# Antibody substitutions against a ComN-like regulator

The target is a ComN-like post-transcriptional regulator from Bacillota.

Target sequence: MIDNQLVTDIVNRRKSLHPDDPSVQKEWERLTNIFTKNEDDTVDYFQNCNPEILAWLSEVFEDISAVLQSQRFITCIEGLALKYPGLDLDLDVSYAKKSMNGN

Starting antibody Fv, with heavy and light chains each numbered sequentially: VH: QVQLVQSGAEVKKPGASVKVSCKASGYTSTSYVIHWVRQAPGQGLEWMGYINPRYDVKSYHQNFKDRVTMTRDTSISTAYMELSRLRSDDTAVYYCARGPEDIPSGWALAIWGQGTTVTVSS VL: DIVMSQSPSSLSASVGDRVTITCKSSQSLYDSIDNANYLAWYQQKPGKSPKLLIYWADKLESGVPDRFSGSGSGTDFTLTISSLQPEDFATYYCQQDLSYITFGQGTKLEIK

Folding the sequences together gives this model.
Amino acid sequence: MIDNQLVTDIVNRRKSLHPDDPSVQKEWERLTNIFTKNEDDTVDYFQNCNPEILAWLSEVFEDISAVLQSQRFITCIEGLALKYPGLDLDLDVSYAKKSMNGN
Amino acid sequence: QVQLVQSGAEVKKPGASVKVSCKASGYTSTSYVIHWVRQAPGQGLEWMGYINPRYDVKSYHQNFKDRVTMTRDTSISTAYMELSRLRSDDTAVYYCARGPEDIPSGWALAIWGQGTTVTVSS
Amino acid sequence: DIVMSQSPSSLSASVGDRVTITCKSSQSLYDSIDNANYLAWYQQKPGKSPKLLIYWADKLESGVPDRFSGSGSGTDFTLTISSLQPEDFATYYCQQDLSYITFGQGTKLEIK
């Protein structure tokens, strides 16, 4: 099971960084590692995800998809884009879909 | 296993440029950054910066930002480091390196290329 | 930049000796999210690429002999070789990776 507080802490650190800070890449790597350990845990997390946190997690949708190669994950984030149209998730969902083999 | 294979040695004159390649094999290049580190003869290790080859995102150390360009070609899993306006104190071995295949985020550099010797002399 | 200072710059020791190399950083390397210190140790032999020994201050890299150990936290770190072997003749570097990378200046270990 994915640690909700850990993800929140990472996202809060990411939020505090200037876009040009080299350590933004480290926070992306932390999130990608968490969300690529187990497909079931990842899908479950995103199905119950706080939309304020989700808005930042979309930055790593492509990384997660590239590693997991999971249609379940793609279907999940497509549903989130429909559920939360104000979060502007469509571009990151599109990148995640393009990282699937057999596109 | 994951390997990083670099291009061969180069001899350059002051004012020229050099472009070193780093080809990755044994993993997908899209998940991990490539760091560049150099070592002048008899000296320590000096970090130059990184490229995330998936997003073409890069960060350069201040000492090199005016002269270094890092690029990639994802179709052949290769990263490049180009250093321009070479001077004699750029003579060094240039390494590419990355973190471990299966580790949480971190830039402990577990995997190193073999190094590329660049000699700058008049 | 975070400055990494190693001590000593060089030392000589005999096979079987316990050897200690220290590294100080100009600021804390502790990361509260990972609950870890972002400090690595490398061994480099002449003409070879560096080899990672220790990451996160005290975690032994796979394939590294257990005579190597790391300790310390915050700004003060130590690499220990418990029983020096002939193949341990090398230069050793510490490295921080809190948000970018800097290396210590190196410690040359010579075997008597």
């Amino acid at each position: 099971m994915i640690d909700n507080q850990l993800v929140t802490d990472i996202v809060n650190r990411r939020k505090s960084l200037h876009p040009d800070d080299p350590s933004v890449q480290k926070e992306w790597e932390r999130l990608t590692n968490i969300f690529t350990k187990n497909e079931d845990d990842t899908v479950d997390y995103f199905q119950n995800c706080n939309p304020e946190i989700l808005a930042w997690l979309s930055e790593v949708f492509e990384d997660i998809s590239a590693v997991l190669q999971s249609q379940r994950f793609i279907t999940c984030i497509e549903g989130l884009a429909l559920k939360y149209p104000g979060l502007d998730l469509d571009l990151d969902v599109s990148y995640a879909k393009k990282s699937m083999n057999g596109n | 296993q994951v390997q990083l294979v670099q291009s061969g040695a180069e001899v350059k004159k002051p004012g020229a440029s050099v472009k070193v390649s780093c080809k990755a094999s044994g993993y997908t290049s899209t998940s991990y950054v490539i760091h560049w580190v150099r070592q002048a003869p008899g000296q320590g290790l000096e970090w130059m910066g990184y490229i995330n080859p998936r997003y073409d995102v890069k960060s350069y150390h201040q000492n090199f930002k005016d002269r270094v360009t890092m690029t990639r070609d994802t179709s052949i899993s290769t990263a490049y480091m180009e250093l321009s306006r070479l001077r004699s104190d750029d003579t060094a071995v240039y390494y590419c390196a990355r973190g471990p295949e299966d580790i949480p985020s971190g830039w402990a550099l577990a995997i190193w290329g073999q190094g590329t010797t660049v000699t700058v002399s008049s | 930049d975070i400055v990494m200072s190693q001590s000593p710059s060089s030392l000589s020791a005999s096979v079987g000796d316990r050897v200690t190399i220290t590294c100080k950083s100009s600021q804390s390397l502790y990361d509260s999210i990972d609950n870890a210190n972002y400090l690595a140790w490398y061994q480099q032999k002449p003409g070879k690429s560096p080899k990672l020994l220790i990451y996160w201050a005290d975690k032994l890299e796979s394939g590294v002999p257990d005579r190597f150990s790391g300790s310390g936290s915050g700004t003060d770190f130590t690499l220990t070789i418990s029983s020096l072997q002939p193949e341990d003749f090398a230069t050793y570097y510490c490295q921080q990776d809190l948000s970018y990378i800097t290396f210590g200046q190196g410690t040359k270990l010579e075997i008597k």

All structures and binding outcomes here come from a computer model's assessment of the interface, not from measurement.

## Design 1: heavy N52Q and R54D

In CDR-H2, heavy N52 hydrogen-bonds to target Q25, and heavy R54 forms a salt bridge with target E62. Is binding up, down or flat after heavy N52Q and R54D?

Prediction: Down. The starting antibody remains the baseline.

The model cannot place this variant reliably. Aspartate may be repelled by target E62, and the longer glutamine may fit poorly, but their effects cannot be separated.

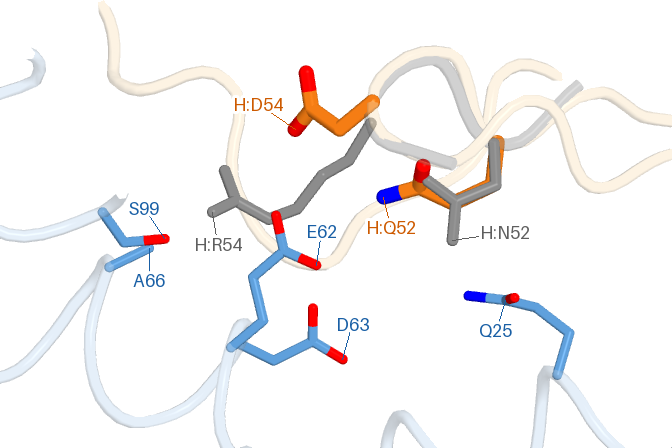
Heavy R54D and N52Q near target Q25, E62 and D63, with old side chains gray, new ones orange and target residues blue. Here and below, any dashes link polar atoms that lie close in one sampled model; some don't hold up in repeat predictions, and the text doesn't count them.

## Design 2: heavy Y55R

Heavy Y55, also in CDR-H2, rests against target E62 and D63 and hydrogen-bonds to the latter. How does heavy Y55R alter recognition of the target?

Prediction: Recognition improves greatly, and this becomes the baseline.

The arginine forms a salt bridge with target D63, lies against W28 and hydrogen-bonds to the E59 backbone. Nearby, heavy R54 gains contact with target D63 and A66, and heavy V57 with target W28. A positive charge probably suits this acidic patch.

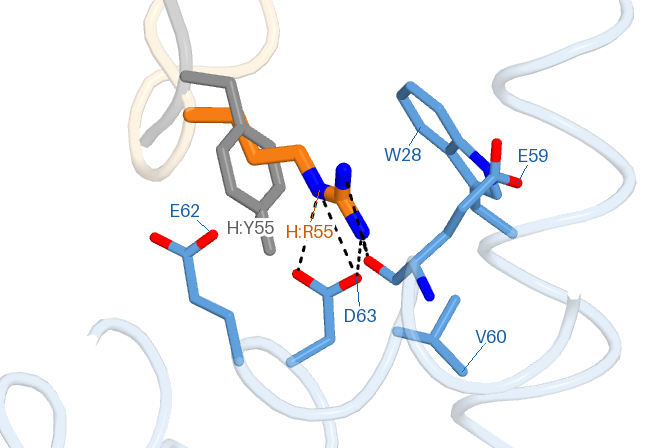
Heavy Y55R among target W28, E59, E62 and D63.

## Design 3: light D31F

Light D31 in CDR-L1 makes salt bridges with target R13 and R30. Does light D31F strengthen or weaken the complex?

Prediction: It weakens the complex severely, so the aspartate stays.

No dependable bound structure emerges. Phenylalanine cannot balance the target's arginines, which likely explains the loss.

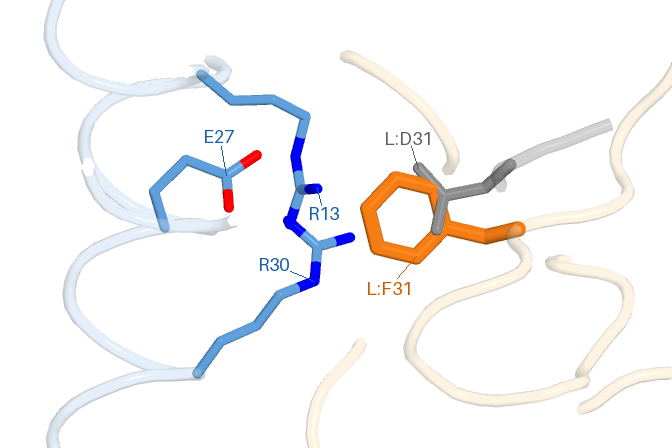
Light D31F beside target R13, E27 and R30.

## Design 4: heavy R55Y and P104I

Heavy R55 engages target W28, E59 and D63, while heavy P104 in CDR-H3 touches target N33. Up, down or flat: where does binding go with heavy R55Y and P104I?

Prediction: Far down. Neither substitution is kept.

The binding geometry is uncertain. Tyrosine gives up the salt bridge, and replacing proline may loosen CDR-H3, but this pair alone cannot apportion the damage.

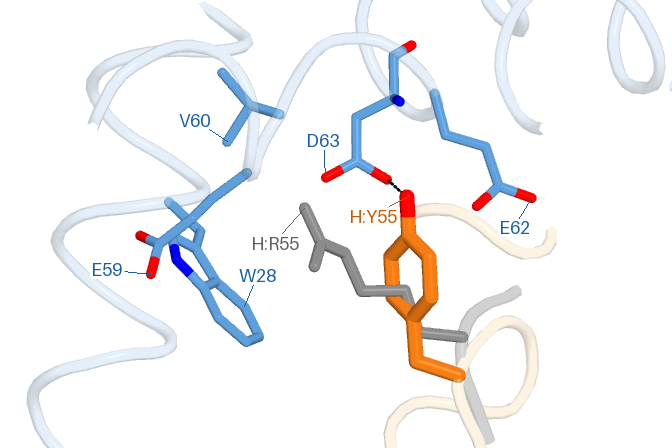
Heavy R55Y with target W28, E59, E62 and D63.

## Design 5: heavy R55K and L109F

Heavy R55 pairs with target D63, whereas heavy L109 in CDR-H3 has no lasting contact with the target. What do heavy R55K and L109F do to recognition?

Prediction: Recognition is about the same, and the baseline holds.

Lysine keeps the arginine's partners and adds a salt bridge to target E62. Heavy F109 stays out of steady contact, and light L98 loses its backbone hydrogen bond to target K26. Both substitutions could be neutral here, or their effects could cancel.

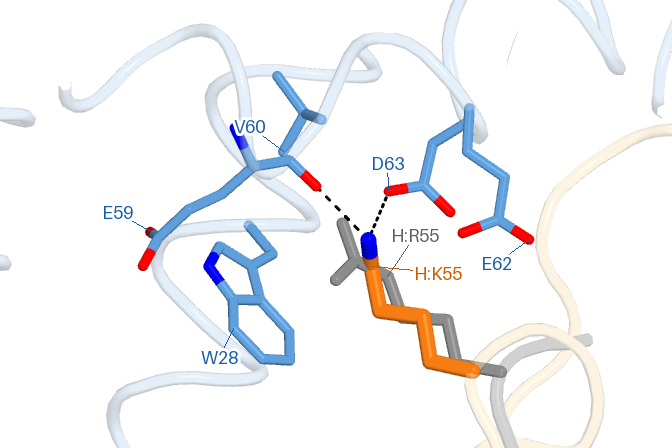
Heavy R55K near target W28, E59, E62 and D63.

## Design 6: heavy S29F and Y50N

Heavy S29 in CDR-H1 only grazes target A66. Heavy Y50 in CDR-H2 lies against target P22 and Q25 and hydrogen-bonds to the P22 backbone. Do heavy S29F and Y50N make the complex stronger or weaker?

Prediction: Stronger. Both join the baseline.

Neither new side chain touches the target consistently. Heavy W107 now reaches target P22 and heavy R54 settles against target E62, while the backbone bond from light L98 to target K26 disappears. Removing the bulky tyrosine may let its neighbours fit better, though neither substitution can be credited alone.

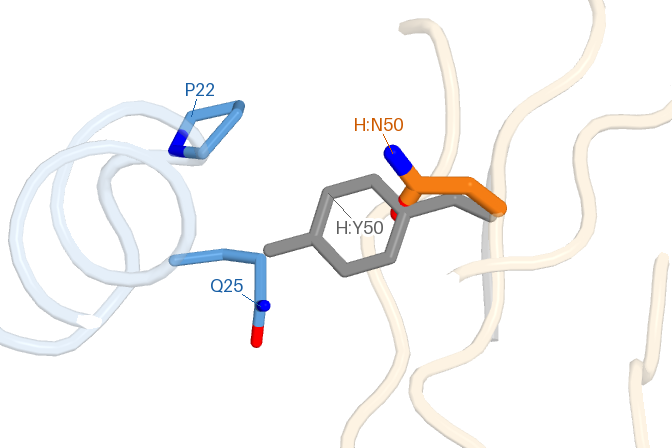
Heavy Y50N beside target P22 and Q25.

## Design 7: heavy R55Y

In the new baseline, heavy R55 still contacts target W28, E59 and D63. Is binding up, down or flat with heavy R55Y by itself?

Prediction: Sharply down. Arginine stays.

Tyrosine touches target W28, E62 and D63 and hydrogen-bonds to D63 and the E59 backbone, although heavy R54 loses target A66. With so much contact preserved, the missing charge is the likeliest cause.

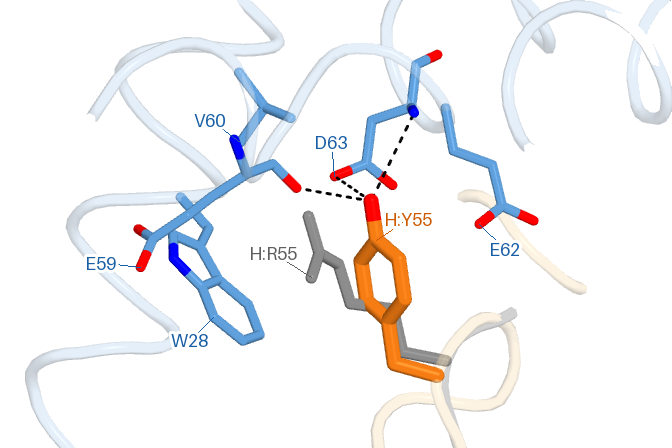
Heavy R55Y among target W28, E59, E62 and D63.

## Design 8: light I33K

Light I33 in CDR-L1 nestles against target I10 and R13. How does recognition respond to light I33K?

Prediction: It worsens greatly, and the baseline is unchanged.

The model settles on no convincing arrangement. Lysine would put a positive charge beside the target's nonpolar I10 and positive R13, probably a poor match for both.

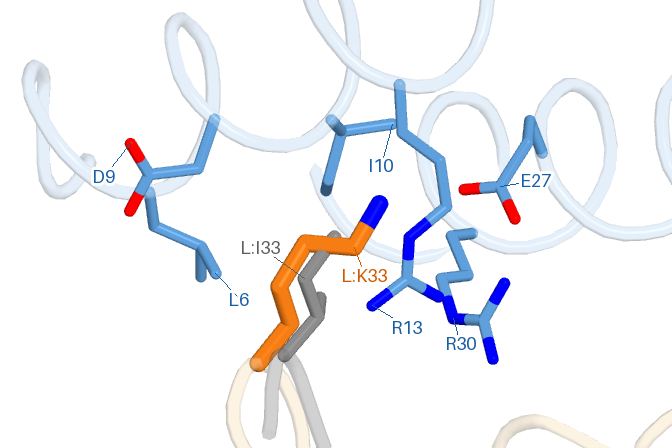
Light I33K, laid onto the earlier design's pose, near target D9, I10, R13 and R30.

## Design 9: light I33L

Light I33L keeps the side chain facing target I10 and R13 nonpolar and equal in size, but moves its branch point. Does it strengthen or weaken the complex?

Prediction: It weakens it. Isoleucine is retained.

Leucine touches target D9 and R30 as well as I10 and R13, while light Y38 loses contact with target K26. The different shape may disturb how the loop sits.

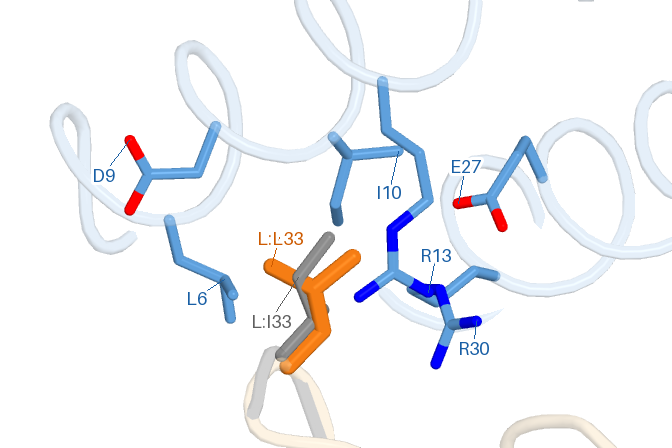
Light I33L with target D9, I10, R13 and R30.

## Design 10: heavy R55K

Heavy R55 meets target W28 and the E59 backbone and pairs with D63. Does binding go up, go down or stay flat after heavy R55K alone?

Prediction: Up. Lysine enters the baseline.

It preserves those interactions and also forms a salt bridge with target E62, suggesting that its compact charged tip fits well between the acids. Design 5 shows no such gain, but it includes heavy L109F and lacks heavy S29F and Y50N, so context may matter.

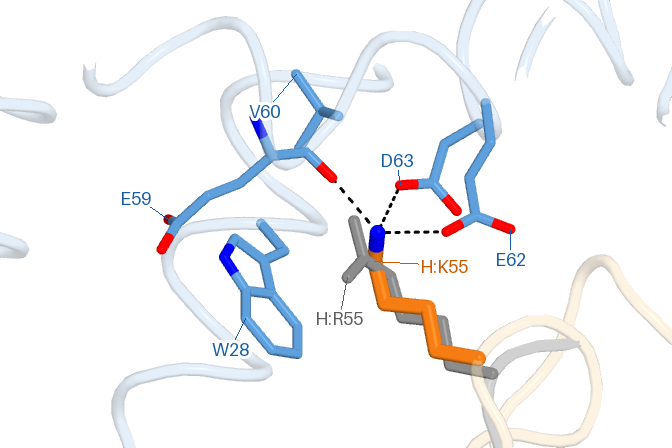
Heavy R55K beside target W28, E59, E62 and D63.

## Design 11: heavy V33P

Heavy V33 in CDR-H1 leans on target Q25. How does heavy V33P change the way the antibody recognises the target?

Prediction: Recognition worsens, so valine stays.

Proline merely brushes target E29. Target Q25 loses its hydrogen bond and packing with heavy N52 and turns to heavy N50, V57 and S59. These replacements apparently fail to compensate, and proline may also strain the backbone.

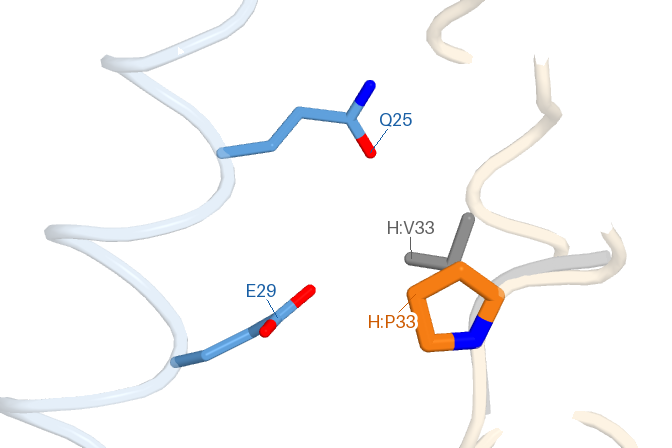
Heavy V33P near target Q25 and E29.

## Design 12: light I33F

In the current baseline, light I33 touches target D9, I10 and R13. Is the complex stronger or weaker with light I33F?

Prediction: Weaker. The baseline stands.

The ring keeps those neighbours and extends to target L6 and R30, so the contacts do not explain the decline. As with leucine, shape may matter more than reach.

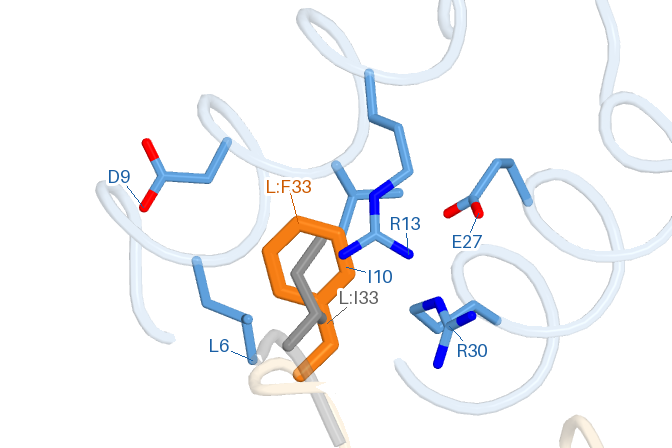
Light I33F among target L6, D9, I10, R13 and R30.

## Design 13: light D34W

Light D34 in CDR-L1 lies against target R30 and forms a salt bridge with it. Up, down or flat after light D34W?

Prediction: Binding is roughly flat, and the substitution is not carried forward.

Tryptophan rests on target L6 and R30. Heavy V33 gains a backbone hydrogen bond to target E29, and contacts around target Q25 rearrange, while heavy P104 and S105 lose packing with target N33 and R30, respectively. The gains may offset the losses, especially with light D31 still there to balance target R30.

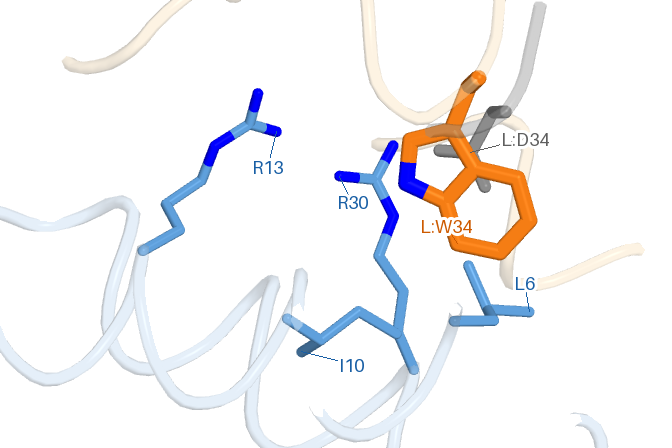
Light D34W beside target L6, I10, R13 and R30.

## Design 14: heavy K55E

Heavy K55 makes salt bridges with target E62 and D63 and also contacts W28 and E59. How does reversing its charge with heavy K55E affect recognition?

Prediction: Recognition becomes much worse. Lysine stays.

Glutamate sits close to the negative charges of target E62 and D63, and light D97 loses its salt bridge with target K26. Repulsion is the likely cause, consistent with lysine and arginine outperforming tyrosine here.

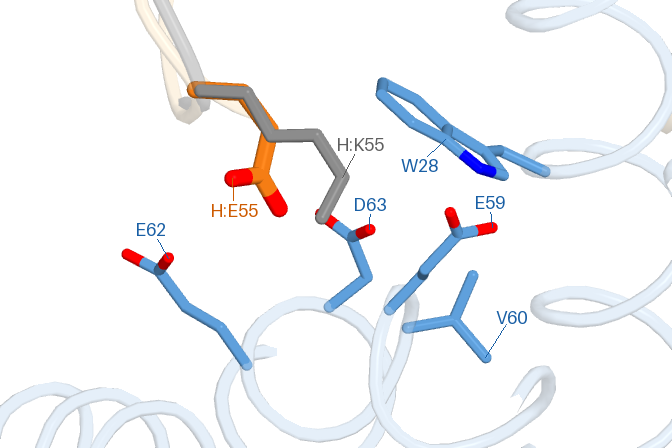
Heavy K55E with target W28, E59, E62 and D63.

## Design 15: light I33W and Y38Q

Light I33 contacts target D9, I10 and R13. Light Y38, also in CDR-L1, lies against target K26 and hydrogen-bonds to R30. Do light I33W and Y38Q strengthen or weaken the complex?

Prediction: They weaken it greatly, and neither is kept.

Tryptophan shifts onto target L6, I10, R30 and I34. Glutamine scarcely reaches target K26 and lacks the bond to R30, and heavy R54 loses target A66. Both the added bulk and the missing tyrosine could contribute.

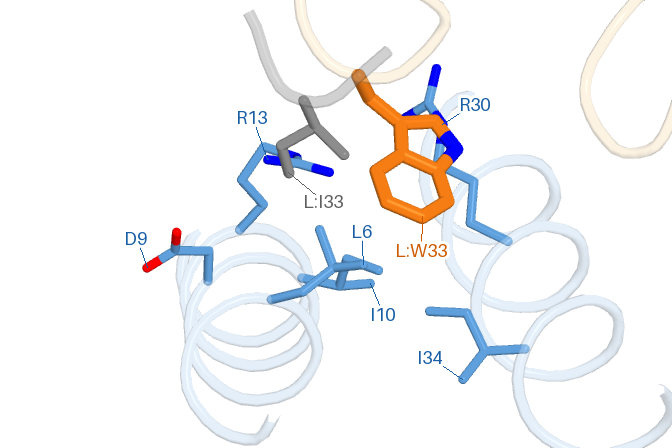
Light I33W near target L6, I10, R13, R30 and I34.

## The final design

Design 10 is the best of the series. It carries heavy S29F, Y50N and Y55K and is predicted to bind far better than the starting antibody.

Final sequence: VH: QVQLVQSGAEVKKPGASVKVSCKASGYTFTSYVIHWVRQAPGQGLEWMGNINPRKDVKSYHQNFKDRVTMTRDTSISTAYMELSRLRSDDTAVYYCARGPEDIPSGWALAIWGQGTTVTVSS VL: DIVMSQSPSSLSASVGDRVTITCKSSQSLYDSIDNANYLAWYQQKPGKSPKLLIYWADKLESGVPDRFSGSGSGTDFTLTISSLQPEDFATYYCQQDLSYITFGQGTKLEIK

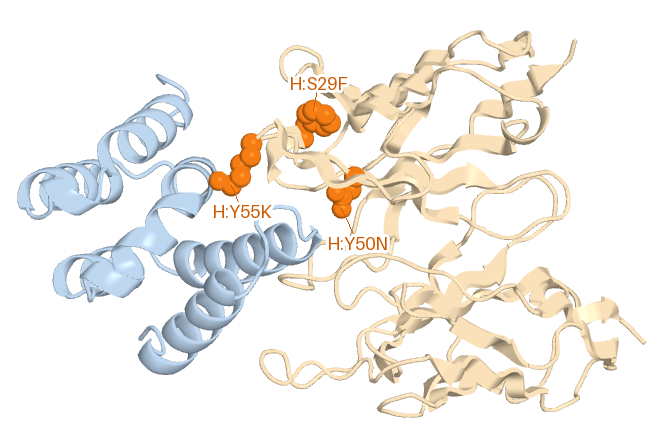
The whole final complex, with the target pale blue, the antibody pale orange and side chains that differ from the start as orange spheres.

## What this target wants from a binder

The predictions favor matching charge patch by patch. Target E62 and D63 call for a positive side chain at heavy 55, with lysine ahead of arginine in the final background and heavy R54 alongside. Target R13 and R30 call for an acid at light 31. Light 34 is more forgiving, accepting aspartate or tryptophan about equally.

Elsewhere, the predictions favor particular shapes: isoleucine at light 33 against target I10, and valine at heavy 33 with heavy N52 around target Q25. Heavy F29 and N50 are favored as a pair. In the final model, heavy W107 spans target P22, Q25, K26 and E29, while light Y38 and D97 hold target K26, though none of these antibody residues is varied alone.

The substitutions to avoid are tyrosine or an acid at heavy 55, phenylalanine at light 31, proline at heavy 33, and lysine, leucine or an aromatic ring at light 33. Touching more of the target does not by itself improve predicted binding.